Client: The target is DNA polymerase subunit beta from Rhodoferax sp.: MHTSLVSQLPDISALCEKYGAAHLELFGSATGAEFNPDSSDFDFLVELDTQIPGSRAKRWTELADALEQLLGRHVDLVNPCYIRNPYFLQAVNNSRTLIYDRQNTKAAG

The starting antibody Fv, numbered sequentially along each chain, is: VH: EVQLQQSGPELVKPGASVKMSCKASGYNFNRGAMNWVKQSHGKSLEWIGRILPITGLEFYNQKFKGKATLTVDKSSRTAHMELRSLTSADSALYFCVRILYNYDNITEYWGQGTTVTVSS VL: DILLTQSPAILSVSPGERVSFSCRASQSVLKVLHWYQQRTNGSPRLVIKYASTLDSGIPSRFSGSGSGTDFTLSINSVESEDIADYYCQQVLGYPYTFGGGTKLEIK

Co-folded model of the target and the binder:
Amino acid sequence: MHTSLVSQLPDISALCEKYGAAHLELFGSATGAEFNPDSSDFDFLVELDTQIPGSRAKRWTELADALEQLLGRHVDLVNPCYIRNPYFLQAVNNSRTLIYDRQNTKAAG
Amino acid sequence: EVQLQQSGPELVKPGASVKMSCKASGYNFNRGAMNWVKQSHGKSLEWIGRILPITGLEFYNQKFKGKATLTVDKSSRTAHMELRSLTSADSALYFCVRILYNYDNITEYWGQGTTVTVSS
Amino acid sequence: DILLTQSPAILSVSPGERVSFSCRASQSVLKVLHWYQQRTNGSPRLVIKYASTLDSGIPSRFSGSGSGTDFTLSINSVESEDIADYYCQQVLGYPYTFGGGTKLEIK
Repeated sequence: MHTSLVSQLPDISALCEKYGAAHLELFGSATGAEFNPDSSDFDFLVELDTQIPGSRAKRWTELADALEQLLGRHVDLVNPCYIRNPYFLQAVNNSRTLIYDRQNTKAAG
Repeated sequence: EVQLQQSGPELVKPGASVKMSCKASGYNFNRGAMNWVKQSHGKSLEWIGRILPITGLEFYNQKFKGKATLTVDKSSRTAHMELRSLTSADSALYFCVRILYNYDNITEYWGQGTTVTVSS
Repeated sequence: DILLTQSPAILSVSPGERVSFSCRASQSVLKVLHWYQQRTNGSPRLVIKYASTLDSGIPSRFSGSGSGTDFTLSINSVESEDIADYYCQQVLGYPYTFGGGTKLEIK
């Protein structure tokens, strides 16, 4: 994980809390893994808390936008439940790194 | 080109409050973060806190909780810091610091500073 | 709070000499440490980011090294424009903290 991203973990955790994410993981080139050589994007696996009232689609979009504005790069949010390509799934699993978990928020970093 | 213009010097009495501004130009105001830093007479630097303009989320050094309040006004592209219950210990130079992130890199812009003098 | 201790308080060198500034953290900050230069009546200016990366526009005579708890800023051939106070800052965890500074003087 890049040093600049480590310094932003408290901010990322606060955004996850604000928008009701249950789990957030980084994957792809931002982790230092060789999934996608294009390093222009941040790729996150995200699971939103289903017990929070309101639109999950709106929370998804707002979380992505807030992360983009914070991190200065385009952000792709991926729901792990929808990954069907086995080569993509294998690459994701080889690089995925925990960023935020609702039950362990104070230990992130 | 990013520029930060801070409000002018303040001469205030003990117990009063002061609100200073940091106006940003030449960039997307919602990006990155805005920090505030105190520089005391002995040249020591202290981080007061940080605000994320996109959401208004605030983070404070525990030392400054209750003393400082950070806000942003997106429409005027201005960040504000209010200091309350001023004492002589609050006399210092206060900087706003704009931090823009770009993957493995950062760019920082510092305002010129606002001097606060608390006198009896 | 992560304490940053800079030593010495004052460095006095002749023009063209190599100088090194020390910053020691009370616990590991990985490489999440910045170095700033502040000239008289000026705002701080980022010199080295993330322990070793030179900021844009900073002369190549500046360099940074270290990780964990011990960090060094170096100027390999000091020039008169380098007269300033130098500060380290950790930005790994809240509260962000600065060192007490080292003043560079030219003999």

Consultant: Every structure and every effect on binding here is a computed prediction, not a measurement.

Client: Is heavy-chain R50D/I54V tolerated without loss of affinity?

Consultant: No, predicted affinity falls sharply. In the starting design, R50 in CDR-H2 forms a salt bridge with target D11, while I54 rests against target A66 and Q69. The mutant cannot be placed reliably on the target. Setting one acid opposite another is a plausible cause, though the two mutations are not separated.

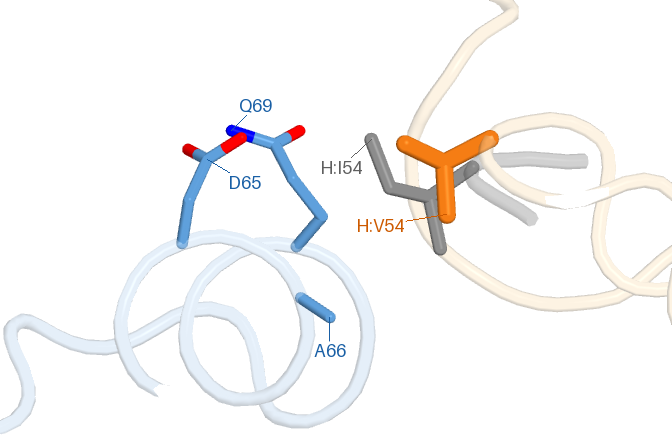
Heavy-chain I54V overlaid on the earlier design's pose, with the old side chain gray, the new one orange, and target D65, A66 and Q69 blue. In every panel, a dashed line is a polar contact in that particular model; the text counts only contacts that most of the models share.

Client: Heavy-chain Y103H: good idea or bad idea for binding?

Consultant: Bad idea; predicted binding drops far below the start. This CDR-H3 tyrosine hydrogen-bonds to target H2, contacts target A30, F42 and R73, and bonds through its backbone to target S4. Histidine gives no dependable binding geometry, perhaps because its more polar ring fits these surroundings poorly.

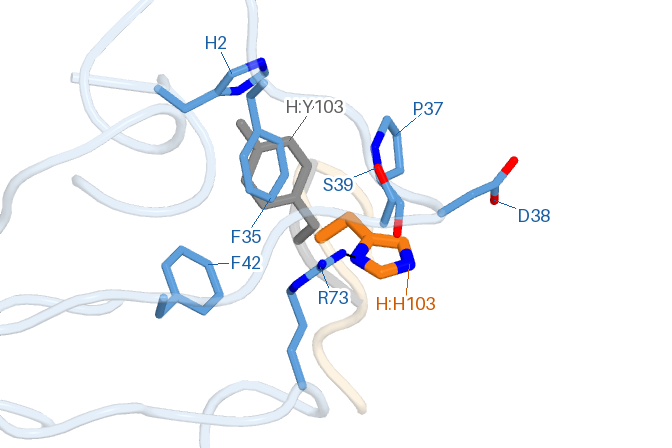
Heavy-chain Y103H with target residues including H2, F35, F42 and R73.

Client: Would heavy-chain N102R likely compromise the antibody's hold on the target?

Consultant: Yes, severely, according to the prediction. N102 hydrogen-bonds to target R73, and with arginine no clear binding mode emerges. A longer, positive side chain probably suits that positive neighbor badly.

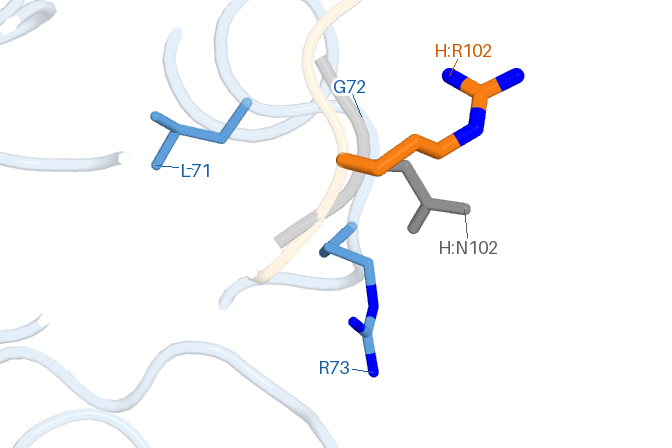
Heavy-chain N102R with target L71, G72 and R73.

Client: Is heavy-chain L52D tolerated?

Consultant: No, a large loss of affinity is predicted, so the start remains the running best. L52 lies against target D11. The mutant's placement is uncertain, but aspartate would presumably trade nonpolar contact for repulsion between two acids.

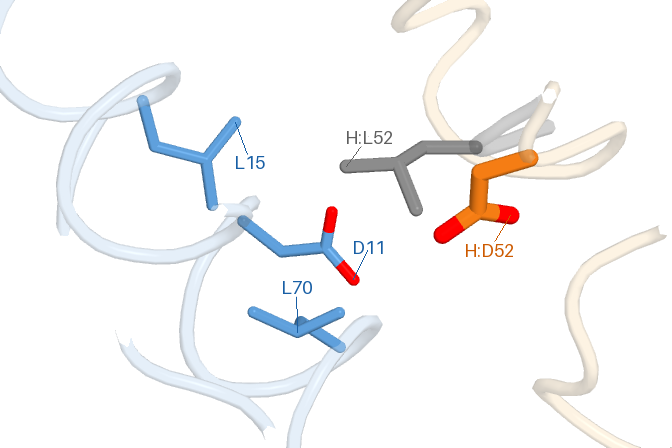
Heavy-chain L52D with target D11, L15 and L70.

Client: Is heavy-chain Y103G a good or bad idea?

Consultant: Good idea; predicted affinity rises greatly, and this becomes the running best. Glycine gives up the tyrosine's side-chain contacts but keeps the backbone hydrogen bond to target S4, while light-chain Y50 gains a hydrogen bond to target S7. Since histidine fares so poorly, the benefit may come from removing the ring altogether, or from glycine's backbone freedom letting the loop settle.

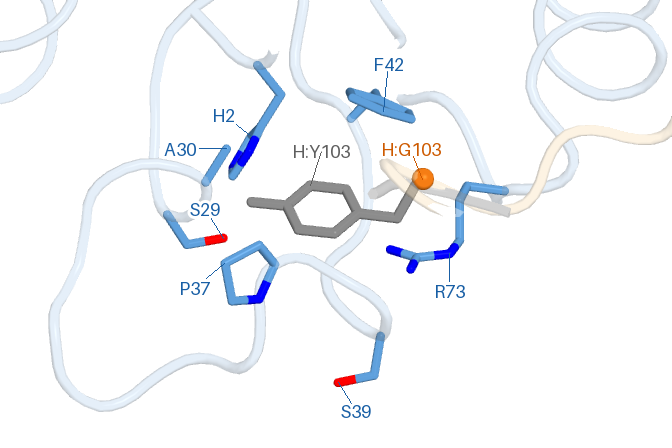
Heavy-chain Y103G with target residues including H2, A30, F42 and R73.

Client: Would heavy-chain N28S likely loosen the hold?

Consultant: Unlikely; the modelled hold stays about the same. N28 in CDR-H1 hydrogen-bonds to target Q69 in the starting design, but has no stable partner in the running best. Serine finds none either and is not kept.

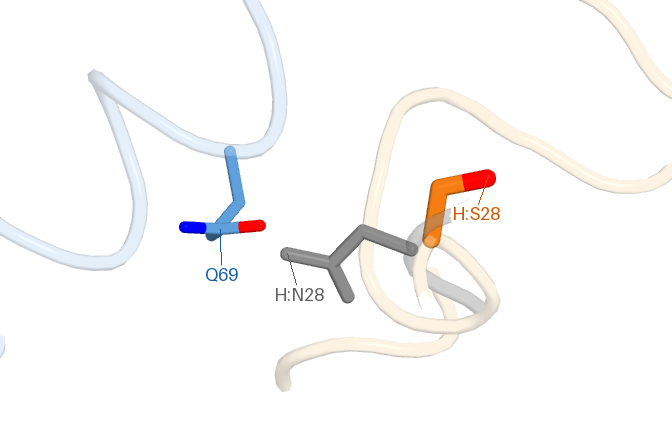
Heavy-chain N28S with target Q69.

Client: Is heavy-chain L57I together with light-chain G93S tolerated?

Consultant: Yes, and predicted affinity even improves, so both join the running best. Heavy-chain I57 meets target A14, L15 and K18, just as leucine does. Light-chain position 93 makes no lasting target contact before or after. The contacts do not explain the gain, and neither mutation can take the credit alone.

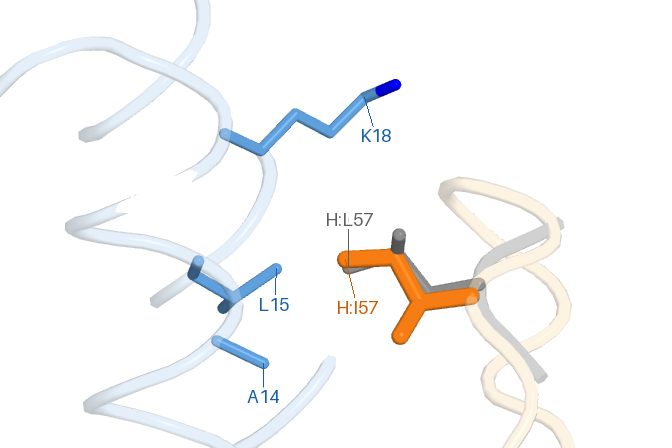
Heavy-chain L57I with target A14, L15 and K18.

Client: Heavy-chain I54A/D104L: good or bad for binding?

Consultant: Good; computed affinity rises, and both are carried forward. A54 keeps contact with target Q69 but loses target A66. Where D104 touches only target H2, leucine reaches target H2, S4, F35 and F42. The backbone hydrogen bond to target S4 passes from heavy-chain G103 to L104, and light-chain Y50 also gains a bond to that serine. Leucine nestling against phenylalanines is an attractive explanation, but no design isolates it.

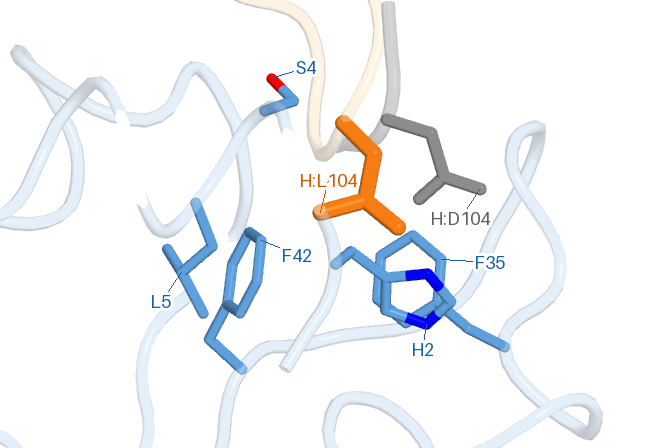
Heavy-chain D104L with target H2, S4, L5, F35 and F42.

Client: Would heavy-chain T55V likely compromise the hold?

Consultant: Unlikely; the predicted hold is essentially unchanged, and threonine stays. Both side chains sit against target L15, K18 and Y19. They are similar in shape, which suggests that the threonine hydroxyl adds little here.

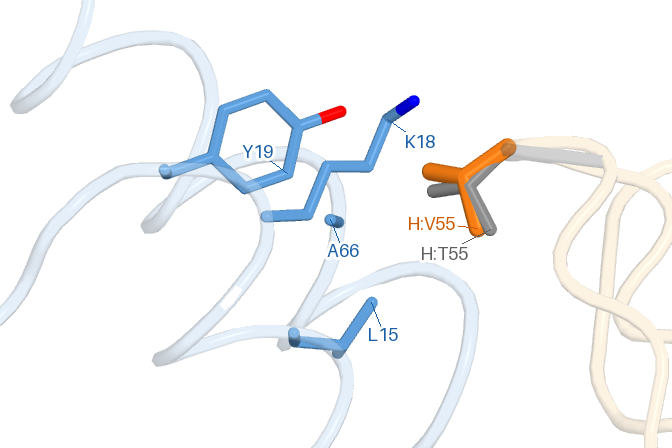
Heavy-chain T55V with target L15, K18, Y19 and A66.

Client: Can heavy-chain L52I be made without losing affinity?

Consultant: No, predicted affinity declines, so leucine stays. Isoleucine still lies against target D11, so no lost partner accounts for the decline. With aspartate also unfavorable, this position may need leucine's particular shape as well as its nonpolar character.

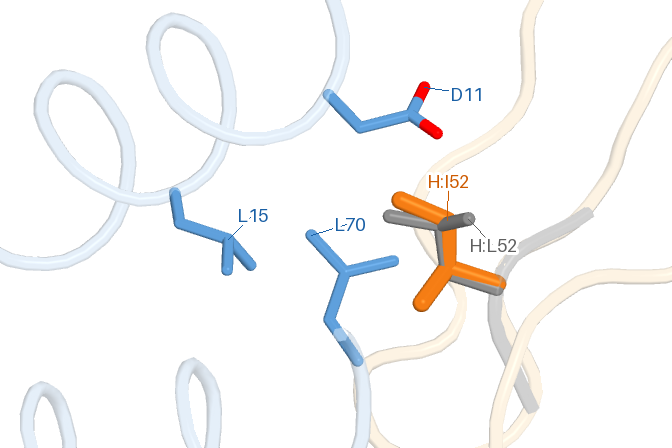
Heavy-chain L52I with target D11, L15 and L70.

Client: What about heavy-chain N30T/T55V, good idea or bad?

Consultant: Neither, really. Predicted binding holds steady, and the pair is not adopted. N30 only grazes target Q69, whereas threonine hydrogen-bonds to it. V55 preserves the contacts with target L15, K18 and Y19.

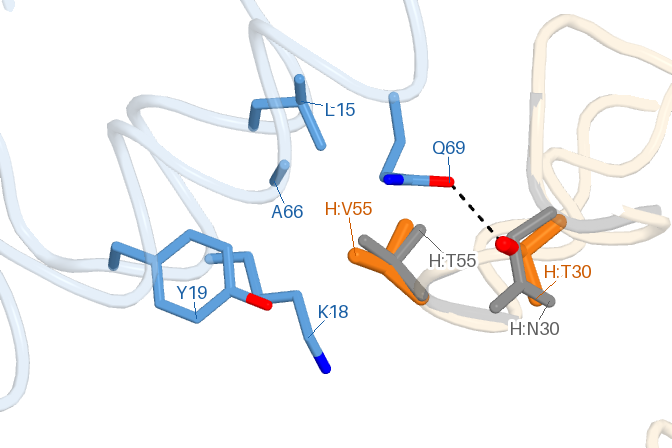
Heavy-chain N30T/T55V with target L15, K18, Y19, A66 and Q69.

Client: Would heavy-chain N28S weaken the hold of the current running best?

Consultant: Unlikely; the hold is again expected to stay the same. N28 now brushes target Q69, and serine loses that marginal contact at no evident cost. The running best stands.

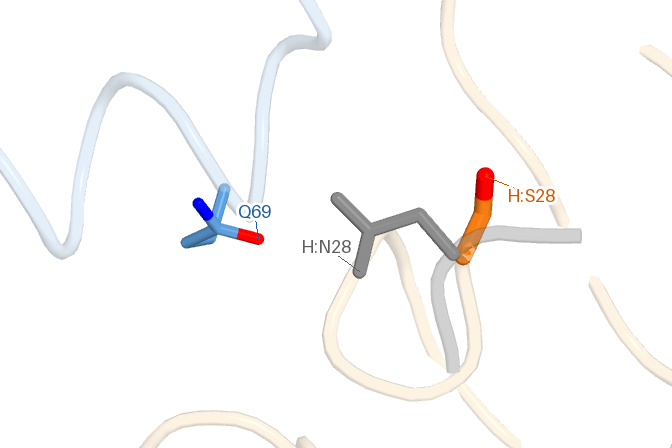
Heavy-chain N28S with target Q69.

Client: Is heavy-chain G32N tolerated without loss of affinity?

Consultant: No, modelled affinity drops steeply. G32 in CDR-H1 makes a backbone-to-backbone hydrogen bond with target Q69, and the asparagine design has no trustworthy placement. Such a close approach may leave no room for a side chain, or may need a conformation that favors glycine.

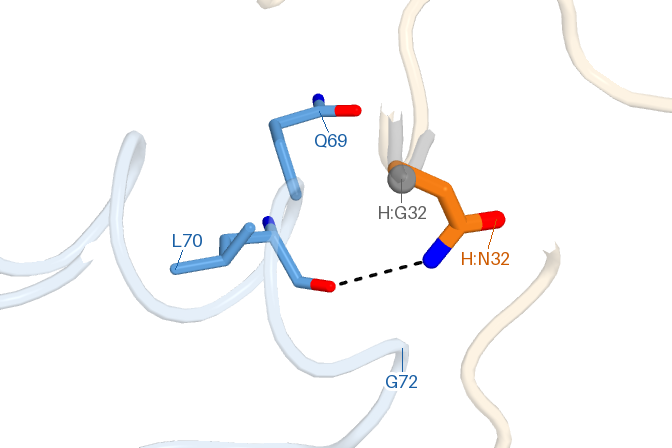
Heavy-chain G32N with target Q69, L70 and G72.

Client: Heavy-chain T55V with light-chain L30E: good or bad for binding?

Consultant: Neither; computed binding is about level, and neither mutation is kept. Heavy-chain V55 again meets target L15, K18 and Y19. Light-chain position 30 only skims target V6 as either leucine or glutamate, so it is probably peripheral enough to accept a charge.

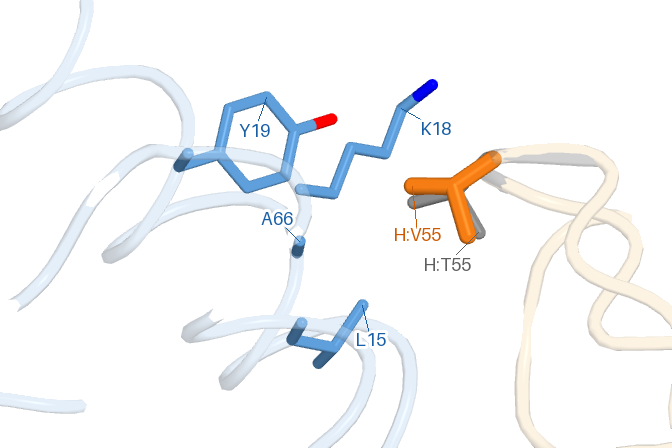
Heavy-chain T55V with target L15, K18, Y19 and A66.

Client: Would heavy-chain N30T alone compromise the hold?

Consultant: Unlikely; the predicted hold hardly moves, and the running best is unchanged. Threonine turns a glancing contact with target Q69 into a hydrogen bond, while light-chain Y50 loses its bond to target S4. These might offset each other, or the new bond may simply replace one to water.

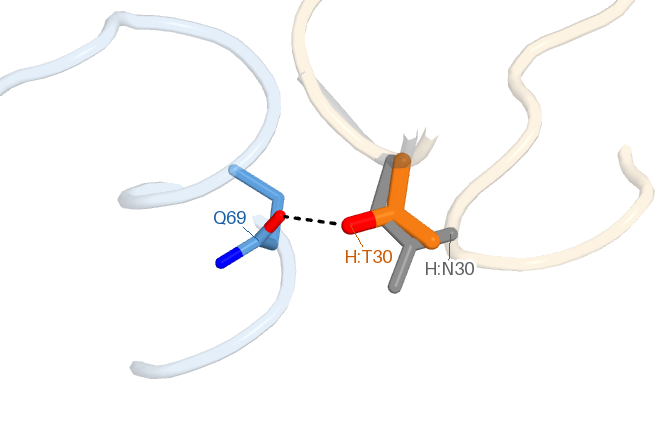
Heavy-chain N30T with target Q69.

Client: Is heavy-chain N28S/N30T tolerated?

Consultant: Yes, with predicted affinity about unchanged, so it is not carried forward. Both asparagines lightly touch target Q69; S28 lets go, while T30 hydrogen-bonds to it. Once more, an added hydrogen bond brings no clear benefit.

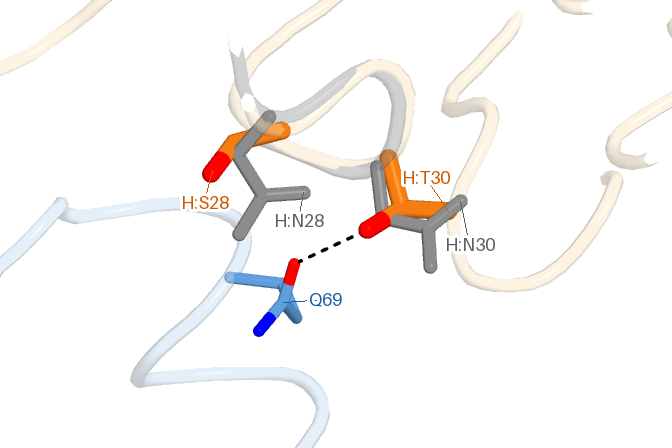
Heavy-chain N28S/N30T with target Q69.

Client: Heavy-chain G32M/I57G: good idea or bad idea?

Consultant: Bad idea; predicted binding falls heavily, with no convincing arrangement of the complex. Methionine could disrupt the backbone bond between G32 and target Q69, consistent with the asparagine result. Glycine at 57 also removes the side chain covering target A14, L15 and K18. Either or both may be responsible.

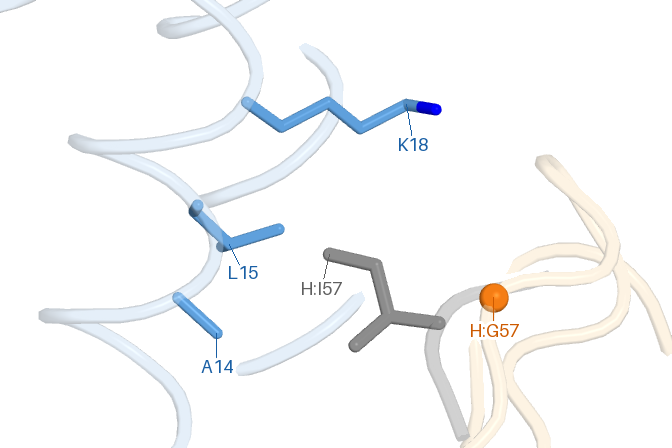
Heavy-chain I57G overlaid on the earlier design's pose, with target A14, L15 and K18.

Client: Which design comes out best overall?

Consultant: The one carrying heavy-chain I54A/L57I/Y103G/D104L and light-chain G93S. It is predicted to bind far better than the start, with a confidently modelled interface: VH: EVQLQQSGPELVKPGASVKMSCKASGYNFNRGAMNWVKQSHGKSLEWIGRILPATGIEFYNQKFKGKATLTVDKSSRTAHMELRSLTSADSALYFCVRILYNGLNITEYWGQGTTVTVSS VL: DILLTQSPAILSVSPGERVSFSCRASQSVLKVLHWYQQRTNGSPRLVIKYASTLDSGIPSRFSGSGSGTDFTLSINSVESEDIADYYCQQVLSYPYTFGGGTKLEIK

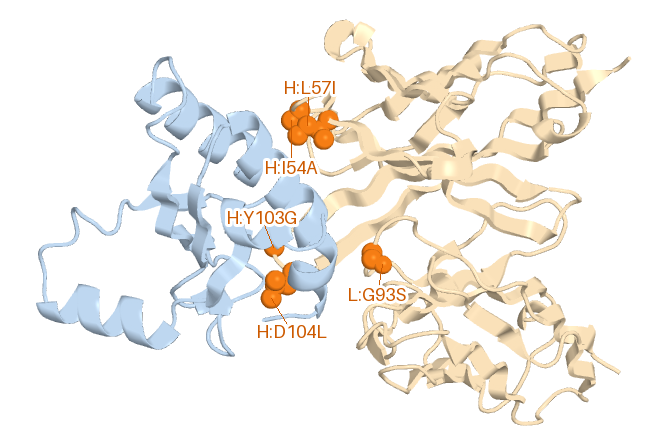
The whole final complex, with the target pale blue, the binder pale orange, and side chains that differ from the start as orange spheres.

Client: So what does this target want from a binder?

Consultant: Around target D11, the predictions favor a positive partner at heavy-chain R50, leucine at heavy-chain 52 and a hydrogen bond from light-chain Y94. Heavy-chain I57 and F59 add nonpolar contact along the same target helix, with threonine or valine at heavy-chain 55. Target Q69 pairs with the backbone of heavy-chain G32, and alanine suffices at heavy-chain 54.

In the heavy-chain CDR-H3 loop, they favor aromatic Y101 against target L70 and L71, neutral polar N102 facing target R73, and glycine at 103, whose backbone bonds to target L71 in the final design. Hydrophobic heavy-chain L104 meets target F35 and F42, though its individual contribution is unresolved. Light-chain Y50 supplies hydrogen bonds to target S4 and S7.

On the heavy chain, the predictions argue against acids near target D11, isoleucine at 52, arginine at 102, histidine at 103 and replacing glycine at 32. The mutations at heavy-chain 28 and 30 make little difference, even when they add a hydrogen bond.